The target was the DUF4369 domain-containing protein from Halpernia.

Target sequence: MKFLFISLFLVLCSCKTNGDEQARAYIEGKITTSLSTNLVELQLKSENVLISKTTLDPSKNFVLSGPLLGKTFFLVSNQKIKKFTASAILKISKDSLILEFPAGKTYINDLELTLNK

Starting minibinder: SRYVPMIFALIRDSDNTYHGEELDEEDGVDPADYLNADEKAVLALAKRVVDKYRSEGINPIEITITIYFKDEDADGEDGYLEPIYFRFLLPNQ

This is the structural model for those sequences.
Amino acid sequence: MKFLFISLFLVLCSCKTNGDEQARAYIEGKITTSLSTNLVELQLKSENVLISKTTLDPSKNFVLSGPLLGKTFFLVSNQKIKKFTASAILKISKDSLILEFPAGKTYINDLELTLNK
Amino acid sequence: SRYVPMIFALIRDSDNTYHGEELDEEDGVDPADYLNADEKAVLALAKRVVDKYRSEGINPIEITITIYFKDEDADGEDGYLEPIYFRFLLPNQ
């Protein structure tokens, strides 16, 4: 009888992982750059898998979206990121090509990037 | 030197907007001056960055200066030293 109560409490204390299989990332942003837009490619990656990519169009606005395969995701640029502005704390790679988005911030509509060396 | 520093500033402003920026020669910053990660030099740099953002109408309340060390001879993560972080909280105003 005591073992059944222990097992029941363990099951009841289990938390659901919201959105693990159904979560999507959505990134909308604007690029400032002196480069020709056709030279700029942005990728959304999750768990080292390419989820989505886009080449910058003349508006210099972009959208990347797709399913998340993990809790964090990455924006990968083929051009160095000089500056960013965001409503979330982002981590930049030491080569300045990758932005890491924190777990739980899956909708971003205000990202600004300056691509310049 | 085998290691080339990359200096990065992250500002949190009073609206909770984050501004990240690499600091290099275009900003009047020689990254080589920060190889020893001297705290007084980093504080002076942080004050310069804060003053720049204030002149643009932004009110910083926190700045983090990060020094990344990149090995010129290595690819990827194997050439990576742990970054050094300096975080400063700023007075309200």

All structures and effects on binding were predicted computationally, and none was measured.

Upon mutation of E to S at position 26 of the binder, the complex was predicted to form as readily as before. This loop residue had only grazed target K82 and N116, and serine still grazed K82, so there was apparently little to lose. The starting design remained the parent.

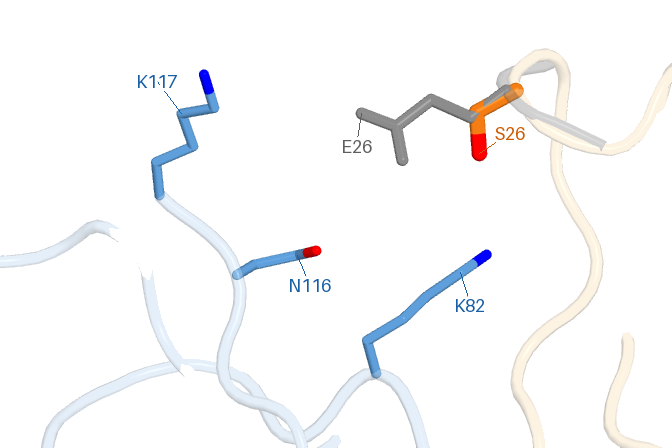
E to S at position 26, with the old side chain in gray, the new one in orange, and target K82, N116 and K117 in blue. Dashes in these pictures mark polar contacts in a single prediction; the text follows the consensus of the predictions, so the two can differ.

Mutation of Y to W at position 18 was predicted to be neutral for binding and was not retained. In the binder's second strand, tyrosine had formed a backbone hydrogen bond with target A86 and rested against target S87, A88 and I89. The larger ring preserved all but the S87 contact, while binder M6 gained a contact with target K94.

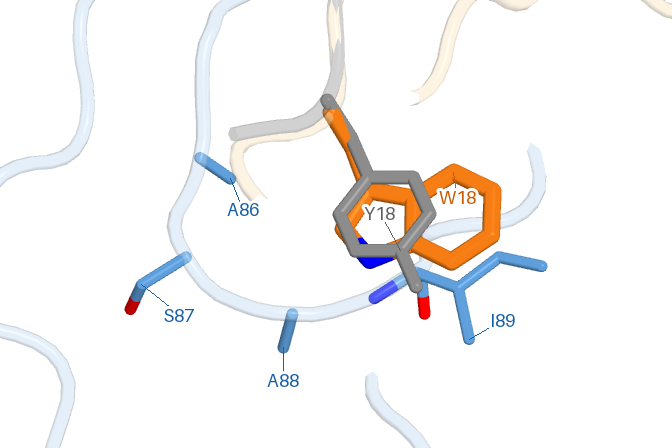
Y to W at position 18, beside target A86, S87, A88 and I89.

Together, P to V at position 5 and A to E at position 32 produced tighter predicted binding, and this mutant became the parent. Neither original residue had a persistent target contact. V5 now brushed target K94, against which binder M6 also packed, whereas E32, in a loop, remained out of contact. Valine generally suits a strand better than proline and may have steadied the first strand, but neither mutation was tested alone.

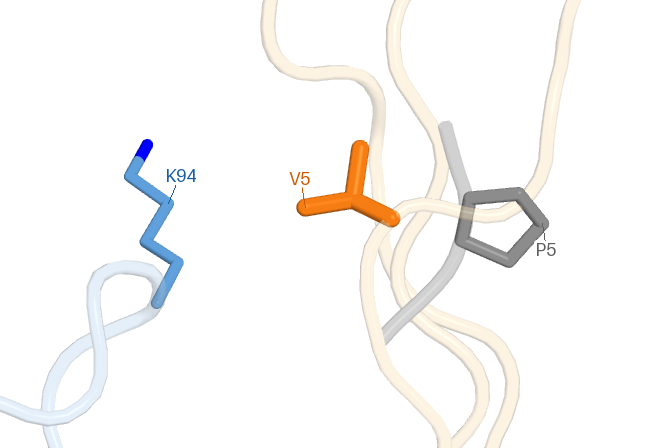
P to V at position 5, beside target K94.

Upon mutation of Y to E at position 85, the complex was predicted to form more readily, and the change was carried forward. Neither residue at this fourth-strand position engaged the target consistently, so the contacts did not explain the gain.

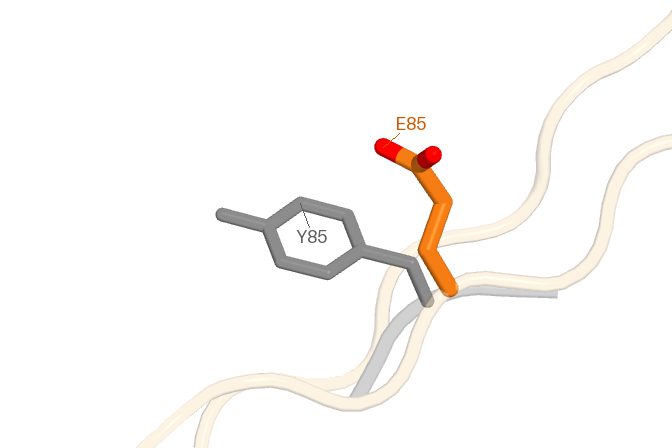
Y to E at position 85, with no target residue near enough to be drawn.

Mutation of L to I at position 90 was expected to be neutral relative to the parent and was set aside. It exchanged similar hydrophobic side chains in the fourth strand, neither of which made lasting contact with the target.

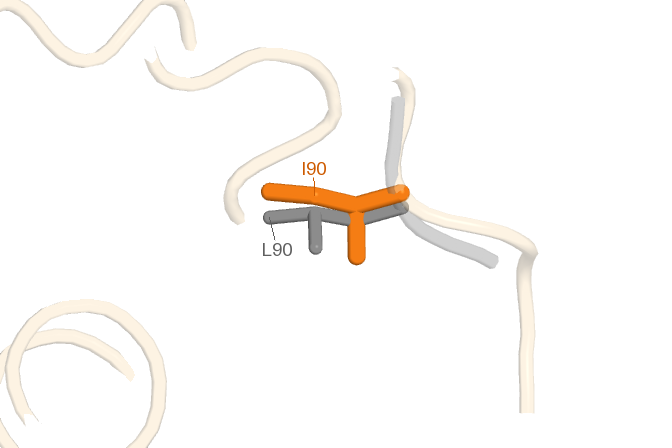
L to I at position 90, with no target residue in range.

Combining Y to F at position 18 with G to E at position 20 produced much looser predicted binding, and the parent was kept. In the parent, these second-strand residues paired with the backbone of target A86 and F84, respectively. The mutant could not be placed reliably on the target. A charge beside the hydrophobic target F84 was a plausible cause, although this pair alone could not separate the two mutations.

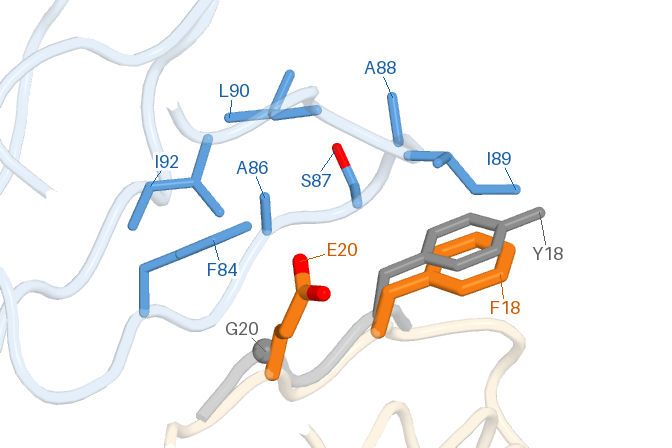
Y to F at position 18 and G to E at position 20, with target residues including F84, A86, I89 and I92.

Upon mutation of G to Y at position 20, the complex was predicted to form less readily, so glycine was retained. Tyrosine kept the backbone bond to target F84 and packed against target F84 and I92, and binder E22 gained a salt bridge to target K80. However, binder F8 lost both F84 and I92, and binder L10 lost F84. The new ring appeared to displace the first strand's side chains from this hydrophobic patch.

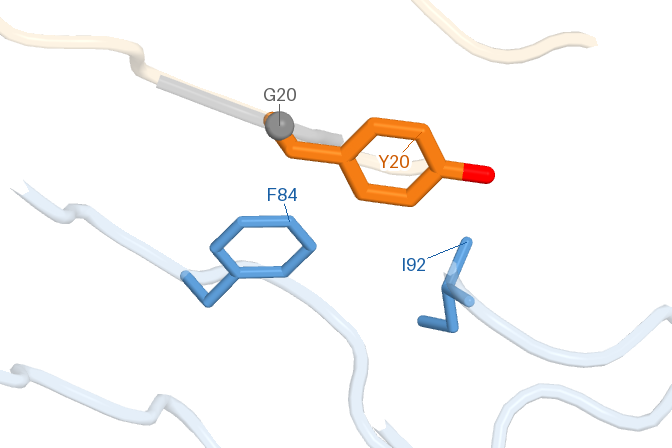
G to Y at position 20, beside target F84 and I92.

Mutation of E to P at position 39 was modelled as neutral for binding and was not adopted. Proline often disturbs helices, but it seemed tolerated at this site in the first helix, where neither residue held a target contact.

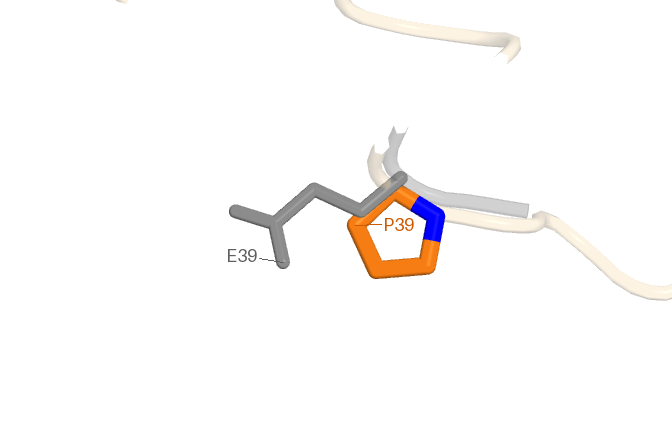
E to P at position 39, with no target residue close enough to show.

The pairing of G to A at position 20 with D to E at position 75 produced far looser predicted binding than the parent and was discarded. Alanine kept the backbone bond and packed against target F84, but binder L10 again lost that residue. Binder E22 exchanged its hydrogen bond to target S96 for a salt bridge to target K80. Loop position 75 had no stable contact before or after. Even a methyl group at position 20 may therefore have crowded the interface, although its effect was not isolated.

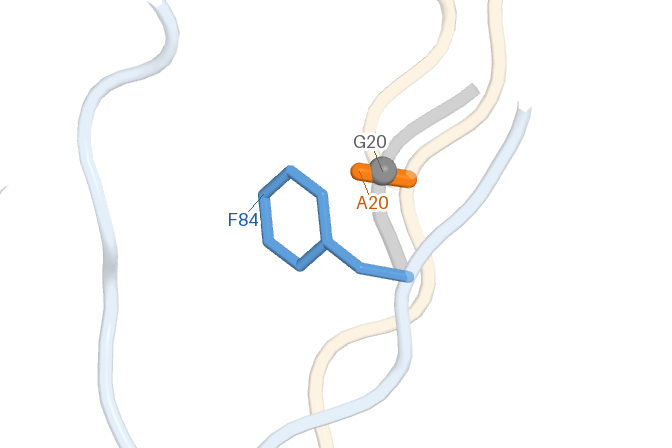
G to A at position 20, beside target F84.

Upon mutation of F to L at position 8, the complex was predicted to form more readily, giving a new parent. Phenylalanine in the first strand had contacted target F84 and I92, whereas leucine contacted only I92, and binder E26 gained a hydrogen bond to target N116. The smaller hydrophobic side chain may have fitted the patch more comfortably despite touching less of it.

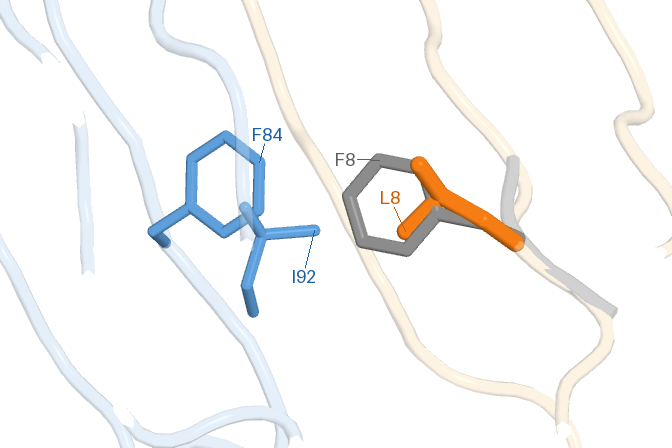
F to L at position 8, beside target F84 and I92.

Mutation of Y to H at position 18 was computed to be neutral, and tyrosine stayed. Histidine maintained the backbone bond to target A86 and the packing against I89, but not that against S87 or A88. The bond from binder E26 to target N116 also disappeared, suggesting that these three contacts were dispensable.

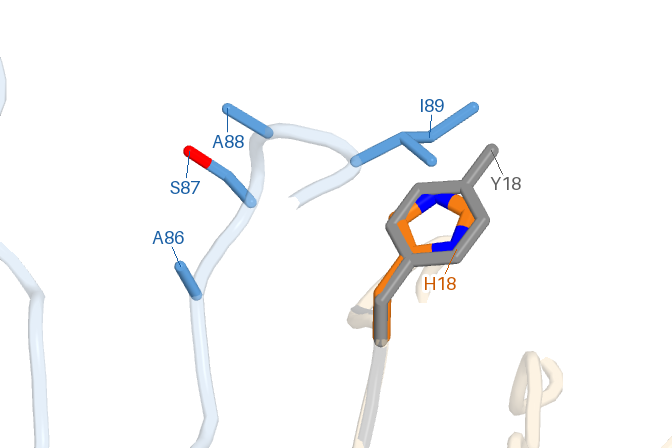
Y to H at position 18, beside target A86, S87, A88 and I89.

On its own, Y to F at position 18 produced predicted binding equivalent to the parent's and was not kept. Phenylalanine reproduced all of tyrosine's contacts, although binder E26 lost its bond to target N116 and its salt bridge to target K117. The hydroxyl thus seemed unnecessary, which pointed to E20 as the liability in the earlier double mutant, albeit one built on a different parent.

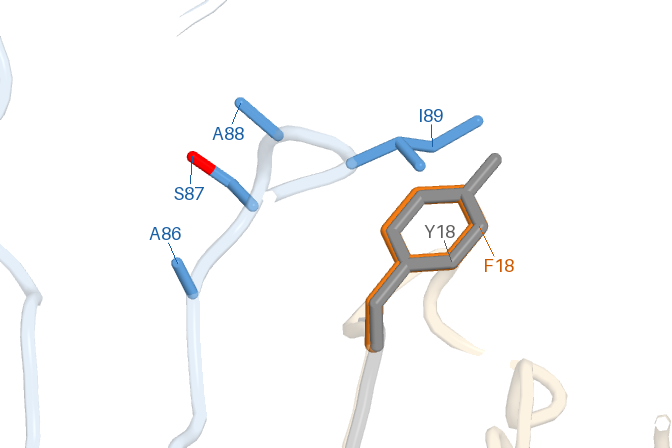
Y to F at position 18, beside target A86, S87, A88 and I89.

Upon mutation of N to S at position 16, the modelled complex formed as readily as before, and the parent was unchanged. Both small polar residues only skimmed target S87 from the second strand. Binder E26 again lost its bond to target N116 without evident cost.

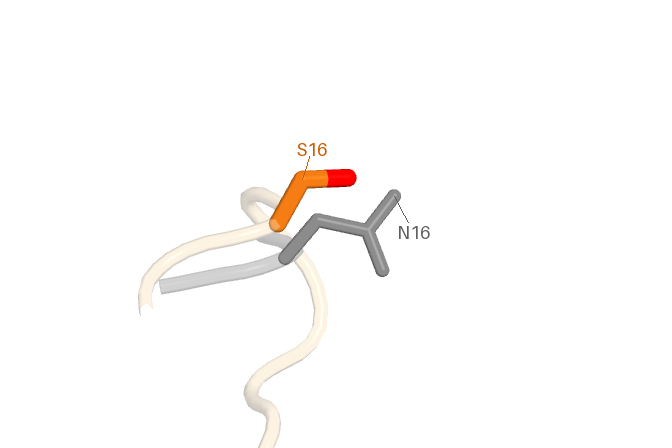
N to S at position 16, with no target residue near enough to be drawn.

Jointly, Y to P at position 18 and Y to E at position 80 were predicted to be strongly detrimental to binding, and neither was retained. No dependable arrangement of the complex emerged. Proline lacks both an amide hydrogen and an aromatic ring, so it may have broken the pairing with target A86 and the adjacent packing. The loop residue Y80 had lain against target K94, however, and its replacement could also have contributed.

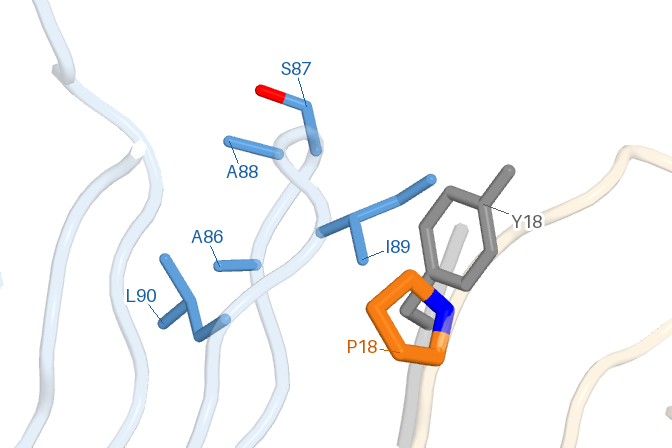
Y to P at position 18, beside target A86, S87, A88, I89 and L90.

Mutation of L to E at position 23 produced much looser predicted binding and was rejected. This loop leucine had only a glancing contact with target K82, and glutamate had no persistent one. The bond from binder E26 to target N116 was lost, but neutral mutants had lost it too. The contacts did not account for so large an effect; leucine may instead have supported the loop's shape.

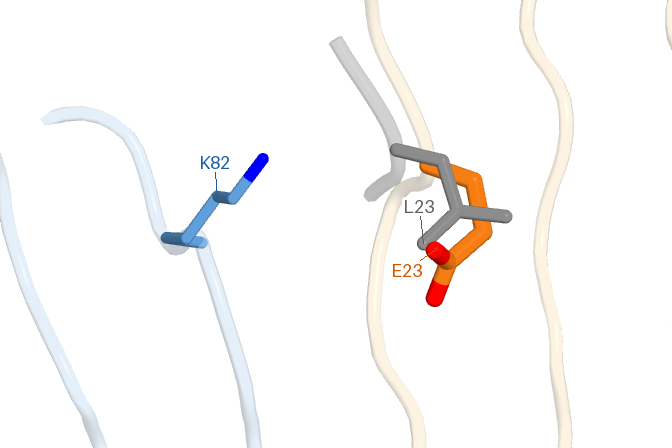
L to E at position 23, beside target K82.

Upon mutation of Y to M at position 18, the complex was predicted to form less readily, and the parent stood. Methionine retained the bond to target A86 and the contact with I89, but reached target F84 in place of S87 and A88, while binder E26 lost its bond to target N116. Since histidine had tolerated the same losses, a flat ring probably suited this site better than a flexible chain.

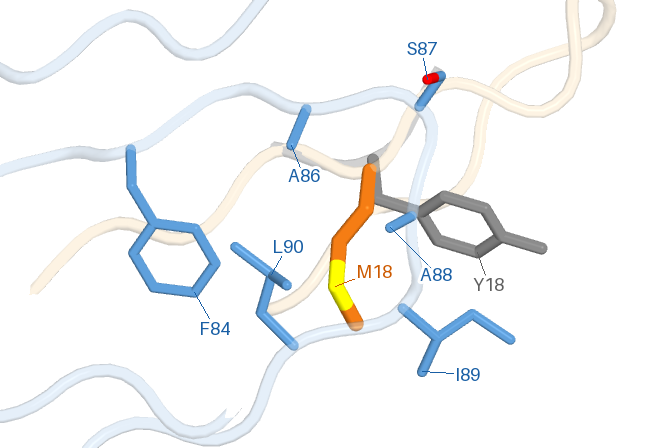
Y to M at position 18, with target residues including F84, A86 and I89.

The best design carried P to V at position 5, F to L at position 8, A to E at position 32 and Y to E at position 85. It was predicted to bind far better than the starting design, through a confidently modelled interface.

Final sequence: SRYVVMILALIRDSDNTYHGEELDEEDGVDPEDYLNADEKAVLALAKRVVDKYRSEGINPIEITITIYFKDEDADGEDGYLEPIEFRFLLPNQ

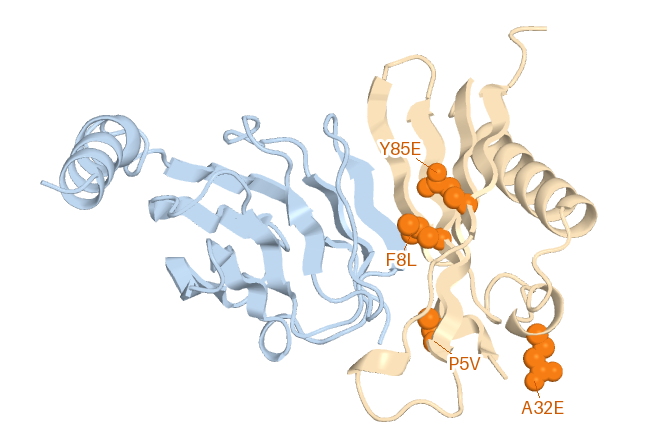
The final complex, with the target in pale blue, the binder in pale orange and the mutated side chains as orange spheres.

Overall, the predictions favored a binder strand whose positions 18, 20 and 22 paired with the backbone of target A86, F84 and K82, with an aromatic ring at 18 and glycine at 20. Between these, binder H19 and E21 contacted target T85 and K83. Leucines at binder positions 8 and 10 covered target I92 and F84, the acidic D24 and D27 formed salt bridges with target K82, and binder Y68 and Y80 lay against target K94. The predictions also favored V5 and E32 as a pair, and E85, despite little or no target contact. They disfavored methionine at 18, glutamate in place of L23 and every mutant with a side chain at 20, as well as proline at 18 combined with glutamate at 80.